The target is a DUF1579 domain-containing protein from Deinococcus.

Target sequence: MSEHDFDFLHGNWVIQNRRLRDRLVGSQDWEEFQTVARVRPALGSLGNVEDINRPDGTPLGLTVRAFERAAQRWTIQWIGASDGAFQSPMTGTFTAGVGTFYGDDEWKGQPCRCRFTWQVLSPSEAHWEQALSTDGGVGWETNWTMDFRRSGSRA

Starting minibinder sequence: MEKKIIRVRWMNVLPLPDADGVIRPKLNVWFRAELDGHRHSSIYQIPMNGRTVKEAFREALRQYIRSQLGLEPNLEDFEVLQ

The predicted pose of the binder on its target:
Amino acid sequence: MSEHDFDFLHGNWVIQNRRLRDRLVGSQDWEEFQTVARVRPALGSLGNVEDINRPDGTPLGLTVRAFERAAQRWTIQWIGASDGAFQSPMTGTFTAGVGTFYGDDEWKGQPCRCRFTWQVLSPSEAHWEQALSTDGGVGWETNWTMDFRRSGSRA
Amino acid sequence: MEKKIIRVRWMNVLPLPDADGVIRPKLNVWFRAELDGHRHSSIYQIPMNGRTVKEAFREALRQYIRSQLGLEPNLEDFEVLQ
């Protein structure tokens, strides 16, 4: 774990998304869509900002990430473009290219735990996913996956 | 007769946190499969909890098949490739 754990993510990405239309009901109704992201360093070495859009430029959200040196951990917070609302923070660390982050959440009034998992594959490829648990982290339902592929040098 | 193919993209045992903040050794497996033209790519983490790697892998595989593929996890119906 270090303040450089997210350095791999700087730059421009095309992301293949799969997301469940309904959560915590055992659904197999996945939607698939593409997004684009630009991630830039912020706060010197301590953070980054990710701007996520649809390919046509329509905003989807903004993610901020910051490393707290005293705690030796990252905090991640997402802000949705539909309403500007800050979502509950996720905290976690990386070990050997695997990032594991937890936070508290709610889905349709049901309290749950949320987990993000990052996997760094190469300088040009990474994976992210989100899962929810209603039993304190014993069982998890993955409801959103993102496969990141770095954009080429030509726009 | 034809087995469905599941690929393992990456696998290791790492000290990873649980939801309660406790660091435990976990098998971390990245599965990928394609069914009906859809790609199912997901990471499964299984606490070792005294399991062998083989036992933890089989549990991860069952969870992937059930949850991501929406299929019965009869392992004989699948071929696992790297």
């Amino acid at each position: 774990m270090s303040e450089h754990d997210f350095d791999f993510l700087h730059g421009n990405w095309v992301i293949q998304n799969r997301r469940l239309r309904d959560r915590l009901v055992g659904s197999q109704d996945w939607e698939e869509f593409q997004t684009v992201a630009r991630v830039r360093p912020a706060l010197g070495s301590l953070g980054n900002v990710e701007d996520i859009n649809r390919p046509d430029g329509t905003p989807l959200g903004l993610t901020v990430r910051a490393f707290e040196r005293a705690a030796q951990r990252w905090t991640i917070q997402w802000i949705g473009a539909s309403d500007g609302a800050f979502q509950s923070p996720m905290t976690g660390t990386f070990t050997a290219g695997v990032g594991t982050f937890y936070g508290d959440d709610e889905w349709k009034g049901q309290p749950c735990r949320c987990r993000f998992t990052w996997q760094v594959l190469s300088p040009s490829e990474a994976h992210w996913e989100q899962a929810l648990s209603t039993d304190g982290g014993v069982g998890w339902e993955t409801n959103w996956t993102m496969d990141f592929r770095r954009s080429g040098s030509r726009a | 007769m034809e087995k469905k193919i599941i690929r393992v993209r990456w696998m290791n045992v790492l000290p990873l946190p649980d939801a309660d903040g406790v660091i435990r050794p976990k098998l971390n497996v990245w599965f990928r499969a394609e069914l009906d033209g859809h790609r199912h790519s997901s990471i499964y983490q299984i606490p070792m909890n005294g399991r062998t790697v083989k036992e933890a892998f089989r549990e991860a595989l069952r969870q992937y098949i059930r949850s991501q593929l929406g299929l019965e996890p009869n392992l004989e119906d699948f071929e696992v490739l790297q």

Every structure and binding outcome described here comes from computational prediction, not from measurement.

## Variant 1

Q: With the starting design as the template, what do the binder substitutions Asp18 to Gly, Leu69 to Val and Gly70 to Pro do?

A: They are predicted to diminish binding. All three positions only graze the target in the template. Val69, at the end of the helix, gains a backbone hydrogen bond to target Gln28, but binder Gln68 stops resting against target Trp30. A rigid proline in place of glycine may reshape the helix end.

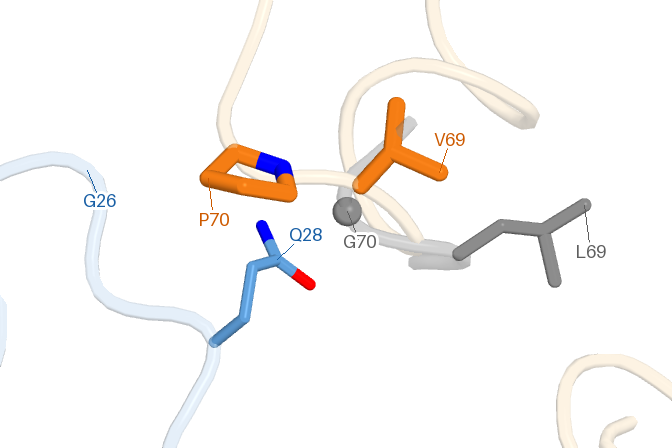
Leu69 to Val and Gly70 to Pro near target Gly26 and Gln28, with the old binder laid onto the new pose, old side chains gray, new ones orange and target residues blue. In every panel, a dashed line is a polar contact in that particular model; the text goes by what most predictions agree on, which may be fewer bonds.

## Variant 2

Q: What happens in the first strand with Arg9 to Tyr, Leu16 to His and Pro17 to Asn?

A: Predicted binding stays about the same. The salt bridge from Arg9 to target Glu125 disappears, while His16 keeps target Val98 and adds Thr95. Asn17 trades the proline's contacts for hydrogen bonds to target Thr93 and the Thr100 backbone, so gains may offset losses. The template is unchanged.

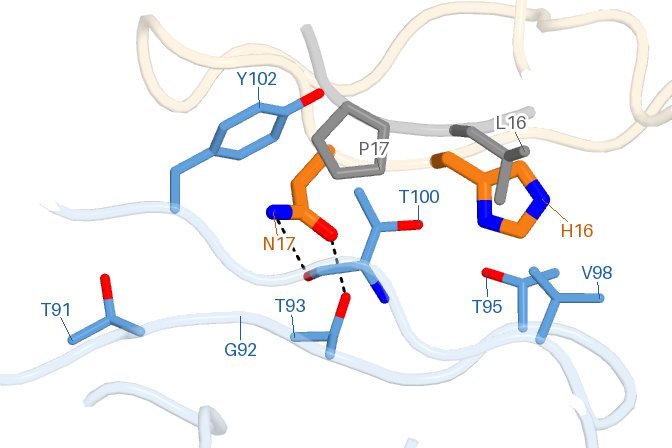
Pro17 to Asn and Leu16 to His beside target Thr93, Thr95, Val98, Thr100 and Tyr102.

## Variant 3

Q: How do two acidic substitutions, Asn28 to Asp and Gln68 to Glu, fare?

A: The pair is predicted to diminish binding. Binder position 28 still touches target Val98, where a charge may be unwelcome. Glu68 leaves target Trp30 for a salt bridge with target Arg18. That gain may be outweighed as binder His40 loses the same arginine and binder Ser42 loses its hydrogen bond to target Glu129.

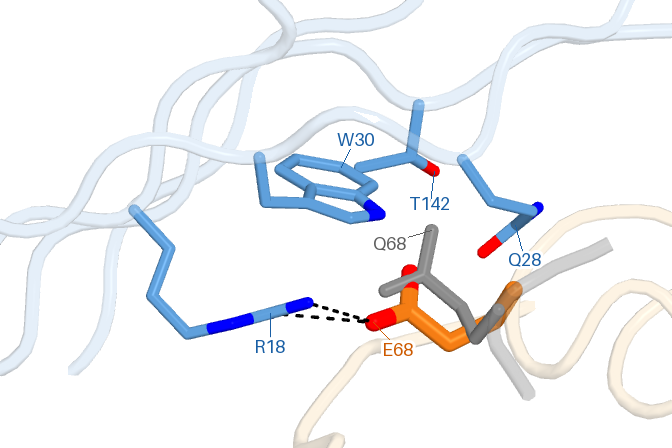
Gln68 to Glu with target Arg18, Gln28, Trp30 and Thr142.

## Variant 4

Q: What follows from Arg9 to Lys, Ile43 to Pro and Tyr44 to Phe?

A: Binding is predicted to diminish. In the third strand, Ile43 lies against target Thr117, Gln119 and His127 and makes a backbone hydrogen bond to Glu129. Proline, which has no backbone NH, loses that bond, a plausible cause. However, Lys9 also drops the salt bridge to target Glu125, and Phe44 loses a faint contact with target Thr142.

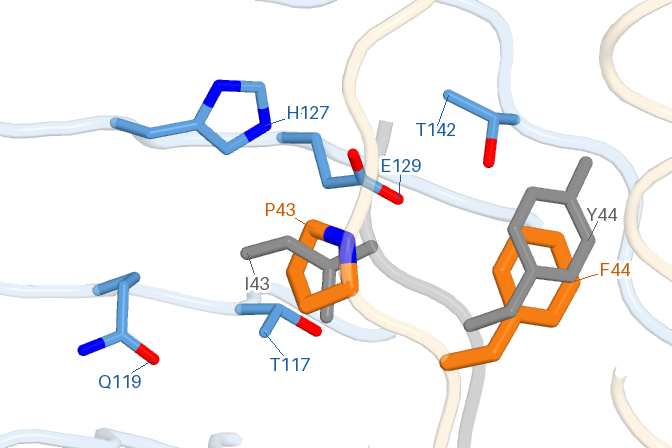
Ile43 to Pro and Tyr44 to Phe near target Thr117, Gln119, His127, Glu129 and Thr142.

## Variant 5

Q: What is the effect of Trp30 to Tyr with Gln68 to Asp?

A: Little change in binding is predicted, and the template stays. In the second strand, Tyr30 still covers target Leu121 and His127, giving up Gln119 but hydrogen bonding to His127 and Asp147. The shorter Asp68 only brushes target Trp30. A smaller aromatic ring appears acceptable at binder position 30.

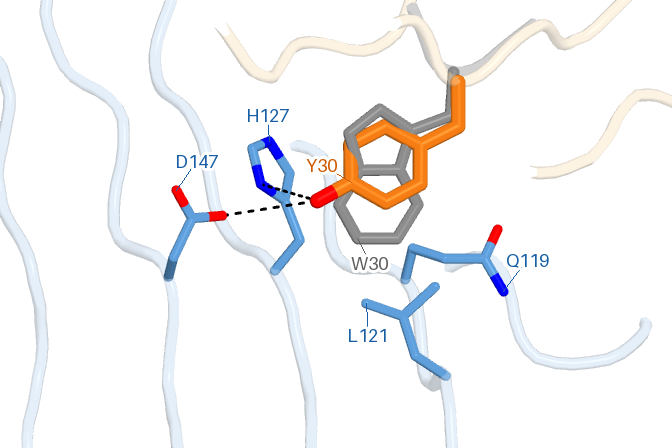
Binder Trp30 to Tyr among target Gln119, Leu121, His127 and Asp147.

## Variant 6

Q: How does the design respond to Asp18 to Glu and His38 to Lys?

A: Predicted binding holds roughly steady. Binder position 18 remains at the fringe of target Tyr102. Lys38 loses the histidine's hydrogen bond and packing with target Glu32 and forms no salt bridge in return. New contacts from binder Leu14 and Pro15 to target Thr95 may compensate. Neither substitution is kept.

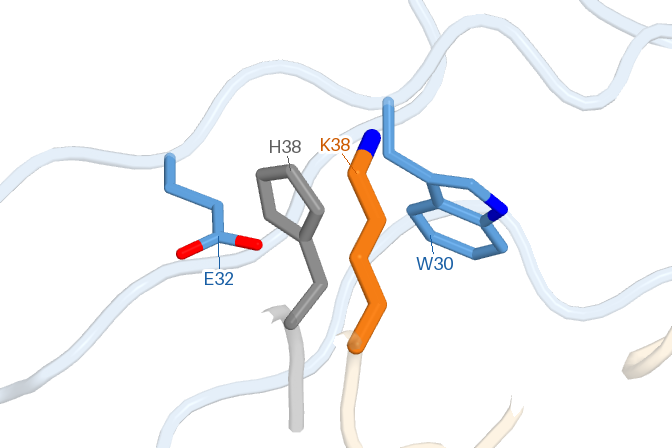
His38 to Lys beside target Trp30 and Glu32.

## Variant 7

Q: What do Arg66 to Glu and Ser67 to Arg do in the helix?

A: They leave predicted binding essentially level and are not carried forward. Arg67 exchanges a backbone hydrogen bond to target Gln28 for a salt bridge with Asp135 and contact with Gly139, while Glu66 has no lasting partner. Binder His40 shifts from target Arg18 to target Trp30, so contacts seem mostly rearranged.

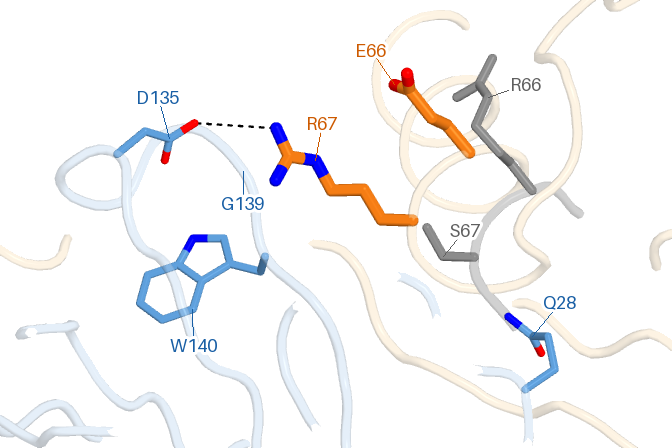
Ser67 to Arg and Arg66 to Glu with target Gln28, Asp135, Gly139 and Trp140.

## Variant 8

Q: What comes of Pro17 to Lys, Arg39 to Gly and Arg66 to His?

A: These are predicted to diminish binding sharply. The binder can no longer be placed reliably, so its new contacts are unknown. In the template, Pro17 sits against target Thr100 and Tyr102. Losing that fit could matter, as could loosening the third strand with glycine.

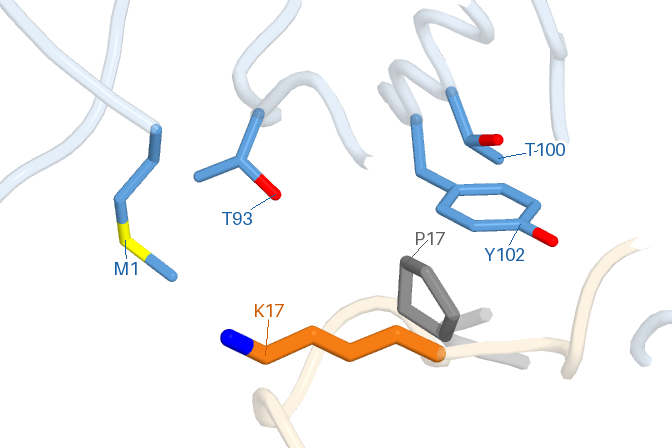
Pro17 to Lys, laid onto the template's pose, near target Thr93, Thr100 and Tyr102.

## Variant 9

Q: What about Arg9 to Leu, Leu14 to Trp and Gln45 to Asp?

A: Predicted binding is greatly diminished, and no dependable complex emerges. Leucine cannot reproduce the Arg9 salt bridge to target Glu125, and tryptophan may be too bulky where Leu14 meets target Ala96 and Val98. Variant 2 tolerates losing that bridge, which casts more suspicion on positions 14 and 45.

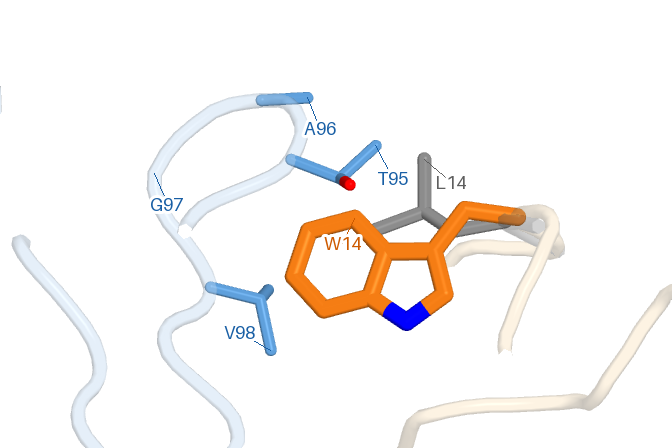
Leu14 to Trp, laid onto the template's pose, beside target Thr95, Ala96, Gly97 and Val98.

## Variant 10

Q: How do Lys26 to Arg and Gln45 to Ser compare with the template?

A: They are predicted to diminish binding. Both original residues only skim the target. Ser45 gains a backbone hydrogen bond to target Arg115, but Arg26 brings a positive charge close to that same arginine, which is probably repulsive. Binder His38 also loses its hydrogen bond to target Glu32.

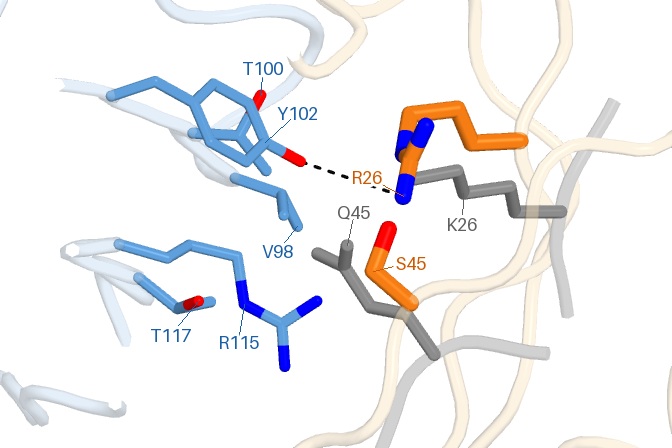
Gln45 to Ser and Lys26 to Arg near target Thr100, Tyr102, Arg115 and Thr117.

## Variant 11

Q: What results from Asp18 to Ile, Ser41 to Gln and Gly70 to Leu?

A: The combination is predicted to diminish binding substantially. Two marginal positions actually gain contacts: Gln41 hydrogen bonds to target Asp147, and Leu70 leans on target Gln28 and Trp30. The cost may lie elsewhere, since binder Arg9, Pro17 and Ile43 lose target Glu125, Thr100 and His127, respectively.

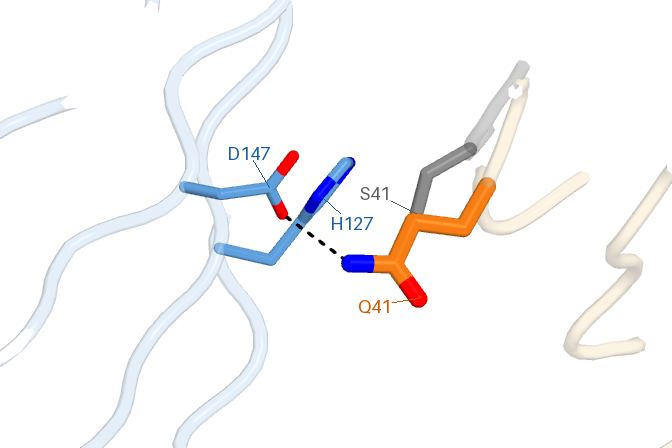
Ser41 to Gln with target His127 and Asp147.

## Variant 12

Q: What happens with Ala19 to Val and Gln45 to Lys?

A: Binding is predicted to diminish steeply. In its loop, Val19 still touches target Tyr102 and Trp140 but lacks the alanine's backbone hydrogen bond to Arg113. Lys45 settles against target Thr117. Binder Leu16 and Pro17 lose their packing along target Val98, Thr100 and Tyr102, suggesting that the larger side chains displace the first strand.

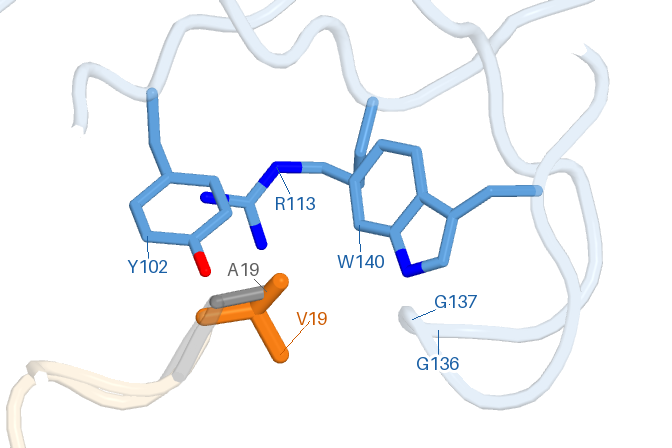
Ala19 to Val beside target Tyr102, Arg113 and Trp140.

## Variant 13

Q: What do three smaller residues do, in Leu14 to Val, Leu16 to Val and Gln45 to Gly?

A: They are predicted to diminish binding severely, leaving the binder's position uncertain. Both template leucines reach target Val98, and Leu14 also meets Ala96. Valines may be too short to cover this nonpolar patch, and glycine may destabilize the third strand.

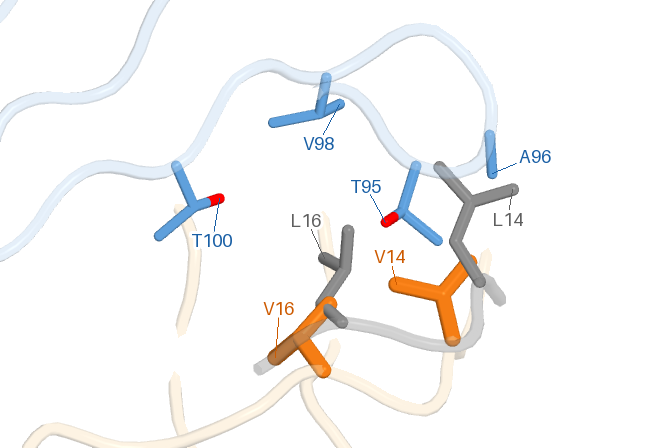
Leu14 to Val and Leu16 to Val near target Thr95, Ala96, Val98 and Thr100.

## Variant 14

Q: What follows from Trp10 to Ala, Gln45 to Asn and Ser67 to His?

A: Together they are predicted to boost binding, and this variant becomes the template. His67 retains the backbone hydrogen bond to target Gln28, while adding contact with Glu141 and a hydrogen bond to the Thr142 backbone. Ala10 gives up the tryptophan's packing against target Val98 and Gln119, and Asn45 stays peripheral. The longer reach at position 67 may explain the gain, though no substitution is tested alone.

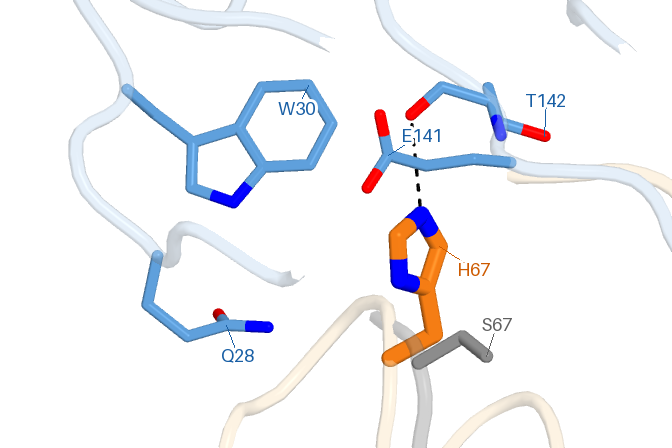
Ser67 to His with target Gln28, Trp30, Glu141 and Thr142.

## Variant 15

Q: On this template, how do Asp18 to Ile and Trp30 to Thr fare?

A: Predicted binding diminishes markedly, with no trustworthy placement of the binder. Binder Trp30 spans target Gln119, Leu121 and His127, a surface that threonine is probably too small to cover. Ile18 also appears in variant 11, so it may share the blame.

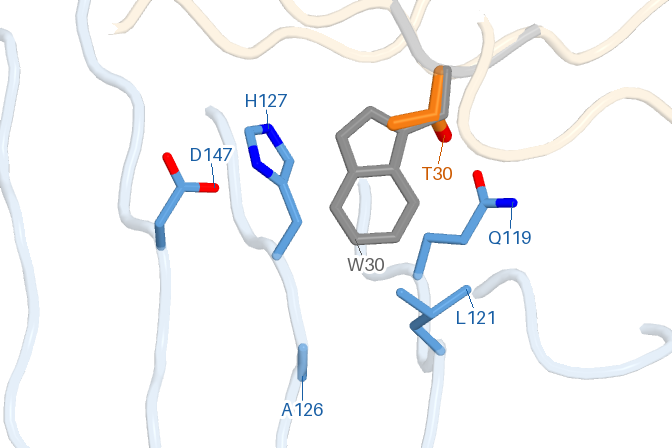
Binder Trp30 to Thr, laid onto the template's pose, near target Gln119, Leu121, His127 and Asp147.

## Variant 16

Q: What is the effect of Asn28 to Gln, His38 to Tyr and Arg66 to Asn?

A: The set is predicted to diminish binding greatly, and the modelled complex is too uncertain to read. In the template, binder Asn28 hydrogen bonds to target Gln119, and binder His38 to target Glu32. Such bonds depend on precise spacing, which larger side chains may upset.

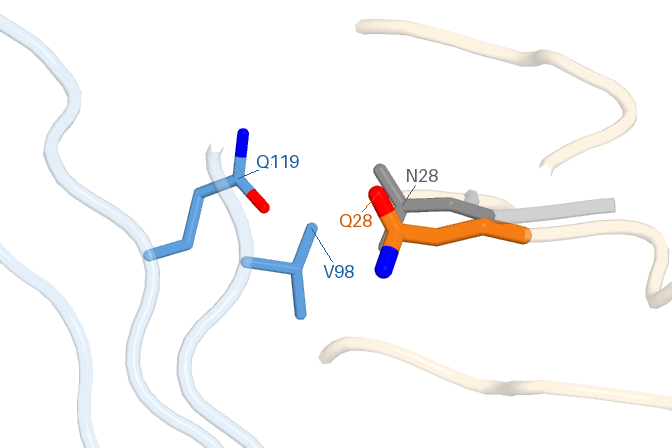
Binder Asn28 to Gln beside target Val98 and Gln119.

## Variant 17

Q: How does the design respond to Trp30 to Phe and His67 to Gln?

A: A boost in binding is predicted, and both substitutions enter the template. Phe30 covers target Gln119, Leu121 and His127, as the tryptophan does. Gln67 keeps the backbone bond to target Gln28 and trades Glu141 and Thr142 for a hydrogen bond to the Trp140 backbone. Binder Arg32 gains salt bridges with target Glu125 and Asp147, perhaps because the smaller ring makes room, although either substitution could be responsible.

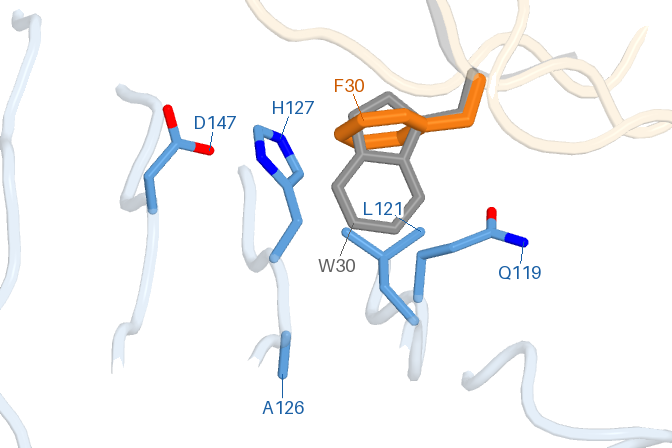
Binder Trp30 to Phe among target Gln119, Leu121, His127 and Asp147.

## Variant 18

Q: What comes of Asp18 to Glu, Arg32 to Glu and Ile43 to Arg?

A: They are predicted to diminish binding. Reversing the charge at binder position 32 removes the salt bridges and puts an acid near target Glu125, a likely repulsion. Arg43 keeps the backbone bond to target Glu129 and reaches Val98, but no longer nestles against Trp118, His127 or Glu129. Binder Glu18 remains marginal.

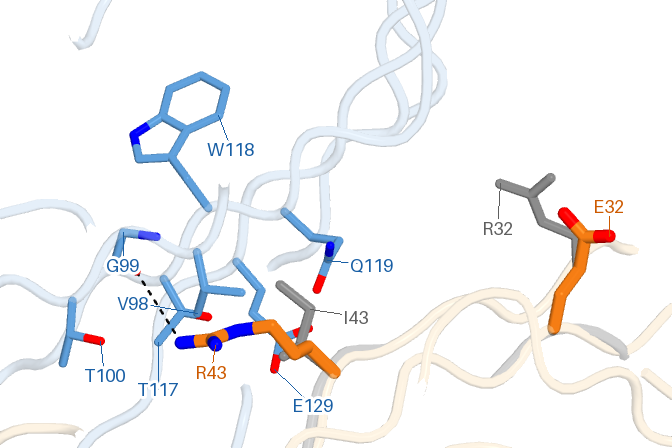
Ile43 to Arg and Arg32 to Glu with target Val98, Thr117, Trp118, Gln119 and Glu129.

## Variant 19

Q: What do Asp18 to Pro, Phe30 to Val and Arg66 to Ile do?

A: Binding is predicted to diminish drastically, and no reliable binding mode remains. Valine probably cannot replace the ring against target Gln119, Leu121 and His127, echoing threonine in variant 15. Binder positions 18 and 66 make only glancing contacts in the template, though proline could distort the first strand.

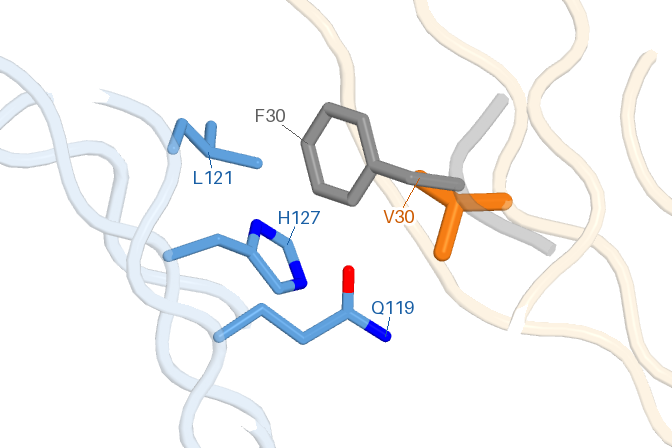
Phe30 to Val near target Gln119, Leu121 and His127.

## The resulting design

The best design overall is variant 17, which carries Trp10 to Ala, Trp30 to Phe, Gln45 to Asn and Ser67 to Gln relative to the start. Together these are predicted to boost binding greatly, and the interface is modelled with confidence.

Final sequence: MEKKIIRVRAMNVLPLPDADGVIRPKLNVFFRAELDGHRHSSIYNIPMNGRTVKEAFREALRQYIRQQLGLEPNLEDFEVLQ

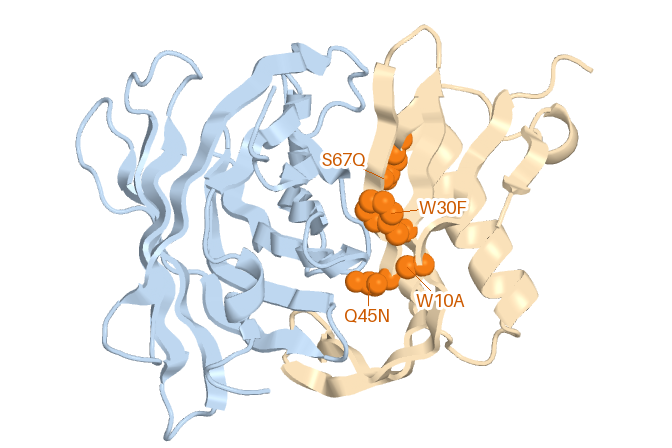
The whole final complex, with the target pale blue, the binder pale orange and side chains that differ from the start as orange spheres.

## What this target wants

The predictions favor nonpolar packing from the binder's strands. Leu14 and Leu16 cover target Val98, Ile43 lies against target Thr117 to Gln119 and His127, and an aromatic ring at position 30 meets target Leu121 and His127. Phenylalanine supplies that ring in the best design, with tryptophan and tyrosine also tolerated. Compact Pro17 and Ala19 allow backbone hydrogen bonds to target Tyr102 and Arg113.

Around this core, the predictions favor matched polar partners: binder Arg32 for target Glu125 and Asp147, binder Asn28 for target Gln119, and glutamine or histidine at position 67 to reach the target backbone around Trp140 to Thr142. Binder Trp10 appears dispensable.

Because the substitutions come in groups, the cautions are inferences. The predictions disfavor small nonaromatic residues at binder position 30, proline or arginine at 43, resized side chains at 14, added bulk at 19, and like charges facing target Glu125 or Arg115. They also argue against gaining a contact at the rim at the expense of packing along the strands.